Biochemist: This site on a beta-lactamase hydrolase-like protein's phosphatase-like domain, from Betaproteobacteria, mixes exposed backbone, small hydrophobic patches and charges of both signs. How can a nanobody cover it without stranding polar groups?

The target is MQITKINDLYSATGQINVDDLDQISENGFKTIICFRPQDEDKENQPKHDILKKEAKKRGLSFVSLPVIPGQVTDDNINQFSKEFSKNEQPILGYCRSGGRAKSIYQAYEQHQKN

The starting nanobody, numbered sequentially rather than by an antibody scheme, is QVQLQESGGGLVQAGDSLRLSCTTSGSTYGLIQMGWFRQAPGEEREFGASIYDGDITEYADSVKGRFTISRDNAKNTVYLQMNSLKAEDTAVYYCAANVIDFARGGSIEIYWGQGTQVTVSS

Folding the sequences together gives this model.
Amino acid sequence: MQITKINDLYSATGQINVDDLDQISENGFKTIICFRPQDEDKENQPKHDILKKEAKKRGLSFVSLPVIPGQVTDDNINQFSKEFSKNEQPILGYCRSGGRAKSIYQAYEQHQKN
Amino acid sequence: QVQLQESGGGLVQAGDSLRLSCTTSGSTYGLIQMGWFRQAPGEEREFGASIYDGDITEYADSVKGRFTISRDNAKNTVYLQMNSLKAEDTAVYYCAANVIDFARGGSIEIYWGQGTQVTVSS
Repeated sequence: MQITKINDLYSATGQINVDDLDQISENGFKTIICFRPQDEDKENQPKHDILKKEAKKRGLSFVSLPVIPGQVTDDNINQFSKEFSKNEQPILGYCRSGGRAKSIYQAYEQHQKN
Repeated sequence: QVQLQESGGGLVQAGDSLRLSCTTSGSTYGLIQMGWFRQAPGEEREFGASIYDGDITEYADSVKGRFTISRDNAKNTVYLQMNSLKAEDTAVYYCAANVIDFARGGSIEIYWGQGTQVTVSS
């Protein structure tokens, strides 16, 4: 698992698995945001409800915020803004490769400057 | 504004290769990602491939291993190399740019090319 630290409050990564959750907790993250729609990869995508349940066992919040690959929208940014302020930080965002997770935060930051 | 121009579509036989190009013009400031989508007759437009800052790539399952997205920043061009084409790859292929449009107050926009037809005969 390679984590890209964006700042003290937010980091981005690719797909996580249950086996990563101990490291995520030990690194001090409090909330995980999943940007993948469920069943985006029918054969290899961990079930969101399993990840959520296992994250809760480790004191981690798990939030789903589906973003269609290649189609970040204003609604996605508005929802991210709400979840980012509502949930305990620091937050780890993930998608398939980390690209959506990184891009959402970058777009969110630019939105805030307006 | 970002403007997109696609090229490279055509009629080919199953097993053939094609390379699509998408050239961007106008400001690329605020670019989140570039990608290729496709739409078969009677179907919804579906994600094919995308490329993010840092050359992070992402592929739909139906094309993974056969298609490769890449870019040449000096030419403002994104490529889709399509190998081992199948009849089910027949579609109009659209280039897309997902941007933060600062000229429009920072709104998140998706700009689409006109589409280029790819037809794979068996």

Structural biologist: All structures and binding effects here are a model's predictions, not measurements. Initially, CDR1 touches the target's G70 and V72, CDR2 lies along its R96 to R100, and CDR3 spans its Q71 to I77 and the helix ending near H111.

Biochemist: What does the first step, Q33S/Y52F/I108V, do to the binder?

Structural biologist: Predicted binding is about unchanged, so the start remains the running best. In CDR1, S33 loses glutamine's hydrogen bond to the target's G70 backbone. In CDR2, F52 adds contact with the target's S103, while CDR3's shorter V108 gives up the target's I77 and H111. Gains and losses may cancel.

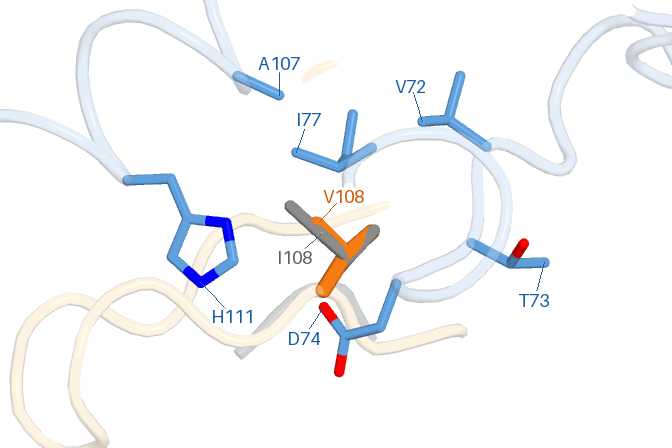
I108V beside the target's V72, D74 and I77, with old side chains gray, new ones orange and target residues blue. Throughout, dashed lines are the polar contacts of just the one model drawn; only those that persist from model to model count as bonds in the text.

Biochemist: And Y52H/N98D/G105A?

Structural biologist: It comes out far behind in the prediction. H52 hydrogen-bonds to the target's G99 and S103 but no longer packs against its R100. CDR3's D98 keeps its hydrogen bond to the target's V72 backbone but loses packing, and A105 only grazes the target. The new polar bonds may not repay the cost of shedding water.

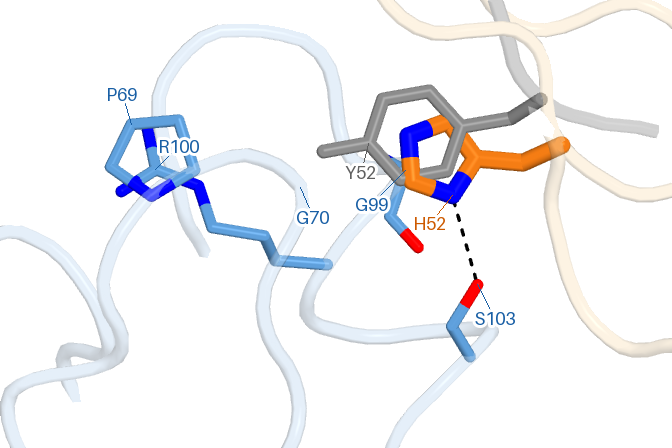
Y52H near the target's G99, R100 and S103.

Biochemist: What about G30F/Y52F?

Structural biologist: This is predicted to boost binding greatly and becomes the running best. Where CDR1's glycine had no steady contact, F30 rests on the target's Q106 and Q110, whose side chains offer methylenes and flat amides to a ring. F52 again adds the target's S103. Since Y52F also appeared in the neutral first step, F30 is the likelier contributor, though it is not isolated.

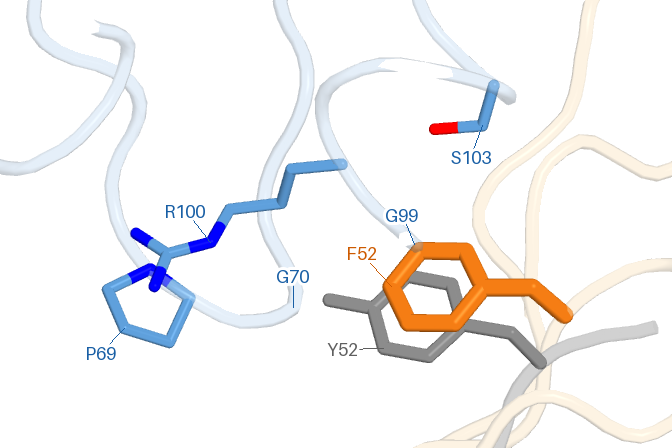
Y52F beside the target's G99, R100 and S103.

Biochemist: From there, Q33N/F52L?

Structural biologist: That comes out behind in the prediction. N33 still touches the target's G70, but L52 retains only the target's G99, losing R100 and S103. Leucine probably cannot span this surface as a flat ring does.

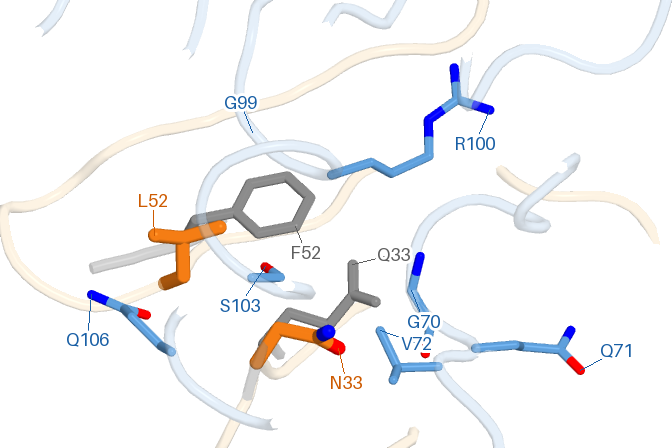
F52L and Q33N near the target's G70, G99, R100 and S103.

Biochemist: How does I32L/T57L/Y59W fare?

Structural biologist: It is predicted to diminish binding sharply. CDR1's L32 adds the target's A107 to its V72 contact. In CDR2, L57 remains peripheral and W59 keeps the backbone hydrogen bond to the target's R96. However, the binder's F52 and E58 lose packing, so the added bulk may displace CDR2.

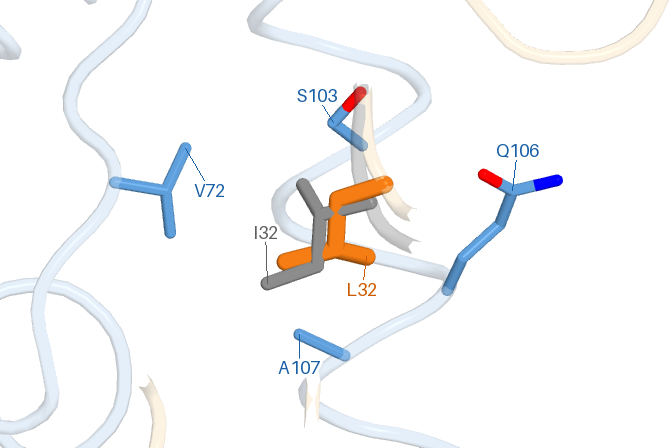
I32L near the target's V72 and A107.

Biochemist: And I32P/Y59R?

Structural biologist: The pair falls far behind in the prediction. P32 leaves the target's V72, and proline may also distort CDR1. R59 preserves the backbone bond but brings positive charge near the target's R96, another possible cost.

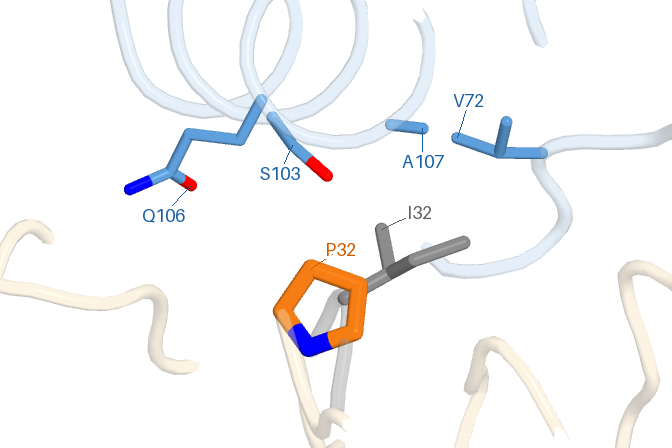
I32P near the target's V72 and S103.

Biochemist: What happens with D53L/N98D/I108N?

Structural biologist: Predicted binding drops steeply, and the model finds no convincing placement. Leucine cannot replace CDR2's D53 in its salt bridge to the target's K102 or its hydrogen bond to Q106. The other edits put a charge beside the target's V72 and an amide against its I77. Any of these could contribute.

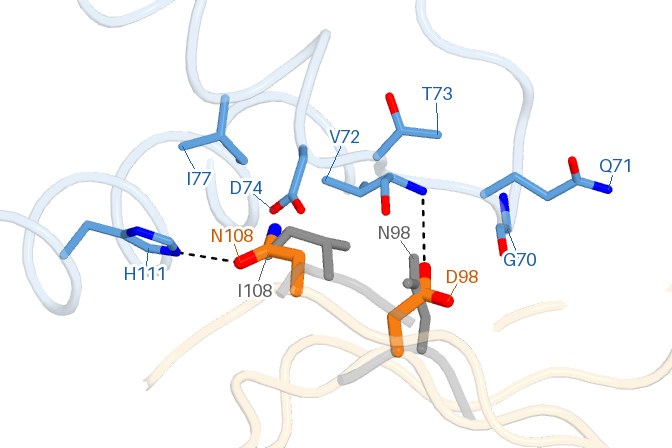
I108N and N98D near the target's V72, D74 and I77.

Biochemist: What of F52L/F102N/I108H?

Structural biologist: It also lands far behind in the prediction, without a reliable complex. The binder gives up its ring on the target's R100, and histidine may fit poorly where isoleucine met the target's V72 and I77. CDR3's F102 only brushed the target's Q110, so its old contact explains little.

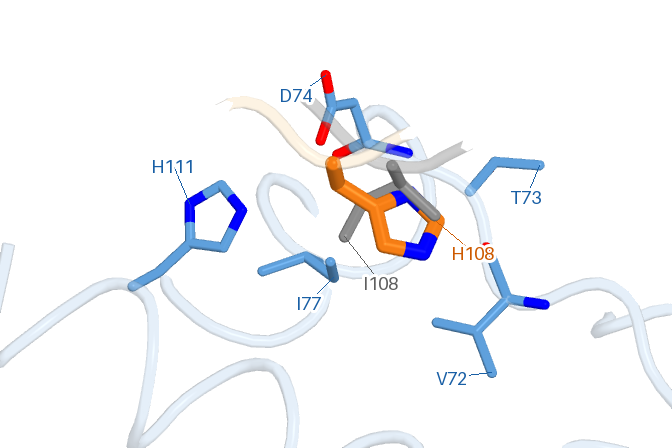
I108H near the target's V72, D74 and I77.

Biochemist: And F52Y/D53E/T57F?

Structural biologist: These are predicted to diminish binding. Y52 keeps phenylalanine's contacts, and F57 hardly reaches the target. E53 still hydrogen-bonds to the target's Q106 but loses the salt bridge to its K102, suggesting that the acid's length matters.

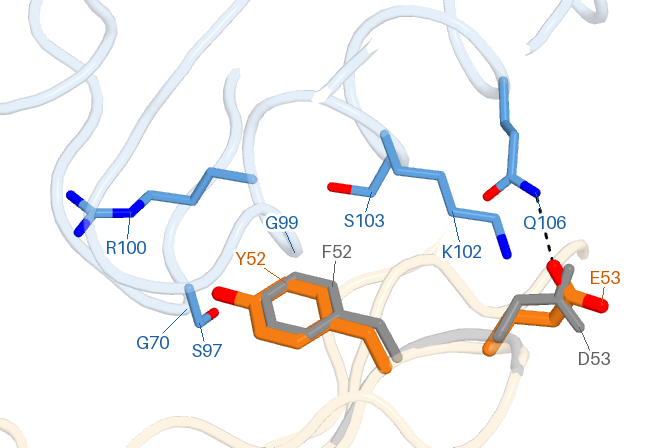
F52Y and D53E near the target's R100, K102 and Q106.

Biochemist: What does I32M/F52N/I110P give?

Structural biologist: A large predicted loss, with the binder's placement uncertain. Methionine substitutes a flexible chain against the target's V72, asparagine removes the ring over its G99 and R100, and proline may bend CDR3 where it met the target's Q71. Their effects cannot be separated.

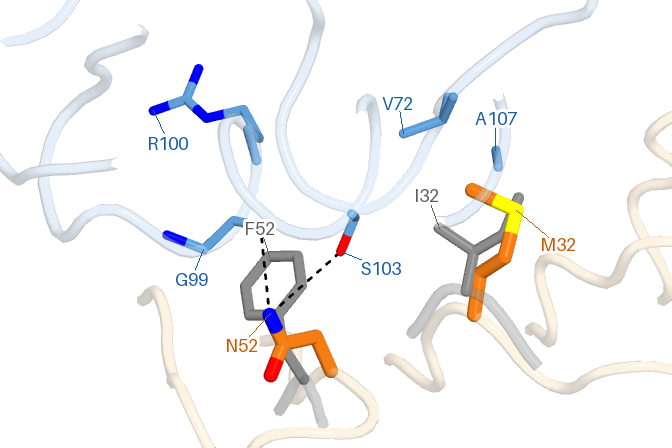
I32M and F52N near the target's V72, G99 and R100.

Biochemist: How about T28G/G106N/I108A?

Structural biologist: It comes out ahead in the prediction and is the new running best. CDR3's N106 keeps glycine's backbone hydrogen bond to the target's H111, adding packing and a hydrogen bond to its N114. A108 loses the target's V72 and I77 but keeps T73 and the backbone bond to D74, so bulk seems dispensable there. Position 28 makes no steady contact either way.

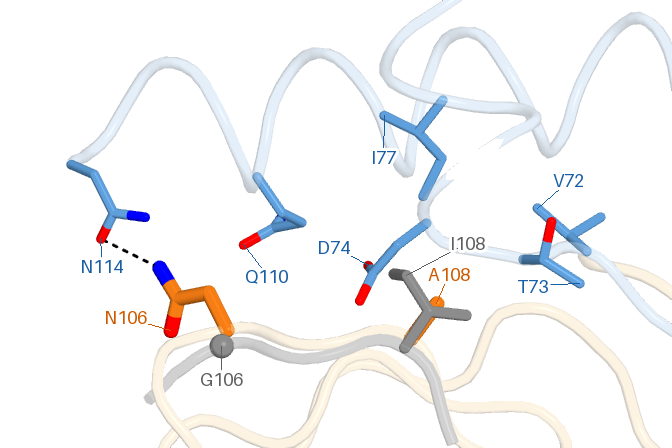
I108A and G106N near the target's T73, D74 and N114.

Biochemist: Building on that, F52V/S107G?

Structural biologist: This is predicted to diminish binding. V52 touches the target's G99, K102 and S103 but, like leucine, misses R100. CDR3's position 107 only skims the target's D74 before and after, so the missing ring is the more visible explanation.

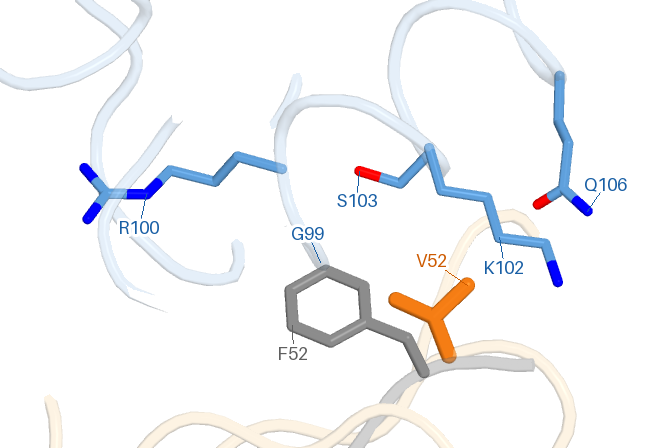
F52V near the target's G99, R100 and S103.

Biochemist: And F30L/Q33D/N106G?

Structural biologist: It comes out well behind in the prediction, a large loss. L30 keeps the target's Q110 but loses Q106, D33 draws away from the target's G70, and G106 gives up the hydrogen bonds to the target's H111 and N114. Several parts of the interface loosen together.

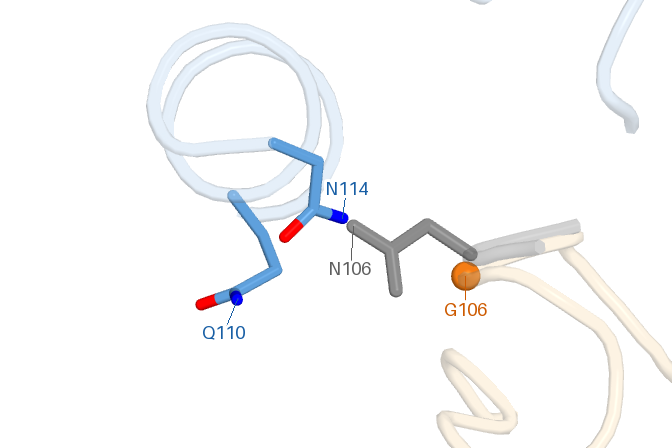
N106G near the target's Q110 and N114.

Biochemist: What about F30S/Q33R/Y59F?

Structural biologist: Predicted binding diminishes greatly. S30 likewise loses the target's Q106. R33 leaves the target's G70 and approaches its R100, where like charges may repel. F59 makes the backbone bond to the target's R96, but the binder's D53 loses its salt bridge.

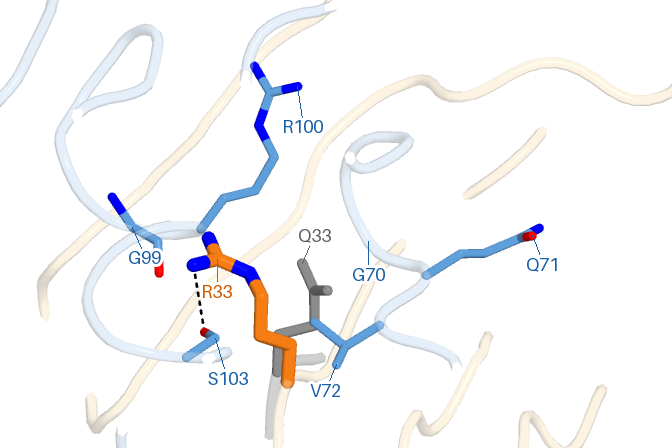
Q33R near the target's G70, R100 and S103.

Biochemist: How does I32L/A103R/I110L compare?

Structural biologist: It is predicted to boost binding and takes over as the running best. L32 adds the target's S103 to V72 and A107. In CDR3, L110 meets the target's Q71 as isoleucine did, and position 103 still has no steady contact. Snugger packing at 32 is a plausible cause, which would suggest that the earlier loss with I32L came from its CDR2 companions.

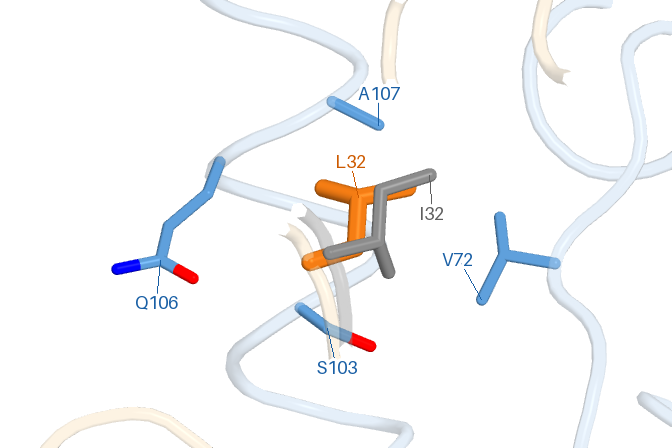
I32L among the target's V72, S103 and A107.

Biochemist: And F30W/F52G/E58R?

Structural biologist: That ends up far behind in the prediction, with no dependable arrangement. CDR2's E58 formed a salt bridge with the target's R100 and lay against its R96, so arginine would face two like charges. Glycine removes the ring at 52, and tryptophan's fit at 30 cannot be judged.

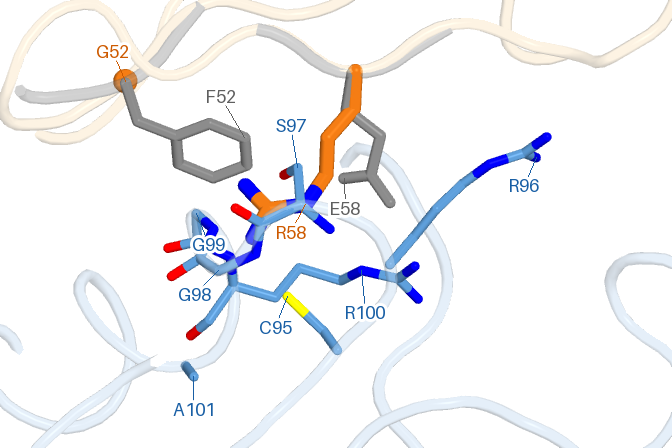
E58R and F52G overlaid on the earlier design's pose, near the target's R96, G99 and R100.

Biochemist: What about F30L/E58R/N106K?

Structural biologist: This is predicted to diminish binding severely, again leaving the placement unresolved. The charge reversal recurs, this time with F52 intact. Leucine also removes the ring from the target's Q106 and Q110, and lysine may be repelled by the target's K113, so no single edit takes the blame.

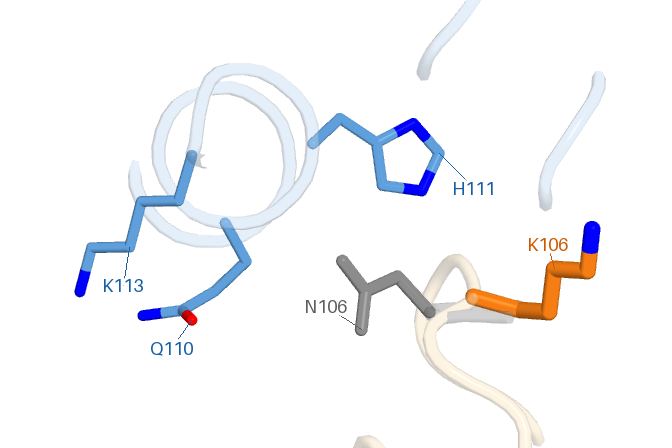
N106K overlaid on the earlier design's pose, near the target's H111 and K113.

Biochemist: Which design is best overall?

Structural biologist: The one carrying T28G/G30F/I32L/Y52F/A103R/G106N/I108A/I110L. It comes out far ahead of the start in the prediction, with a confidently modelled interface.

Its sequence is QVQLQESGGGLVQAGDSLRLSCTTSGSGYFLLQMGWFRQAPGEEREFGASIFDGDITEYADSVKGRFTISRDNAKNTVYLQMNSLKAEDTAVYYCAANVIDFRRGNSAELYWGQGTQVTVSS

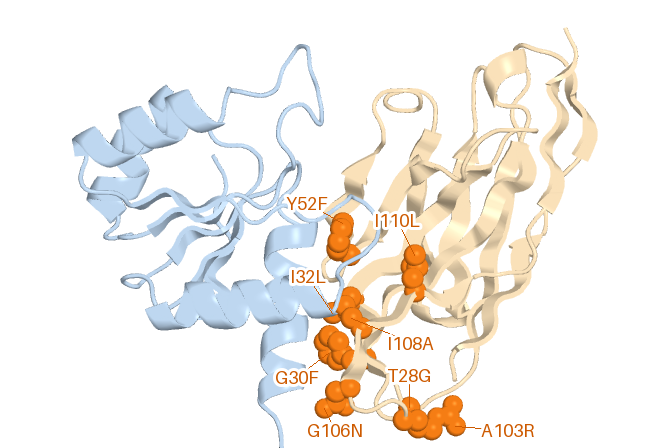
The final complex, with the target pale blue, the binder pale orange and side chains differing from the start as orange spheres.

Biochemist: So what does this target want from a binder?

Structural biologist: The predictions favor two aromatic rings, F30 against the target's Q106 and Q110, and F52 across its G99, R100 and S103. They also favor leucine or isoleucine at 32, against the target's V72, and glutamine at 33, over its G70. CDR2 appears to need acids, D53 for the target's K102 and E58 for its R100.

In CDR3, the favored pattern hydrogen-bonds to the target: N98 to the V72 backbone, the backbone of N106 to H111, and that of A108 to D74. A small nonpolar side chain suffices at 108, while an aliphatic one at 110 covers the target's Q71.

Because edits came in groups, the cautions are inferences. The predictions argue against shrinking either ring, placing arginine at 33, 58 or 59, adding bulk at 57, putting aspartate at 98 or larger polar groups at 108, and introducing proline at 32 or 110.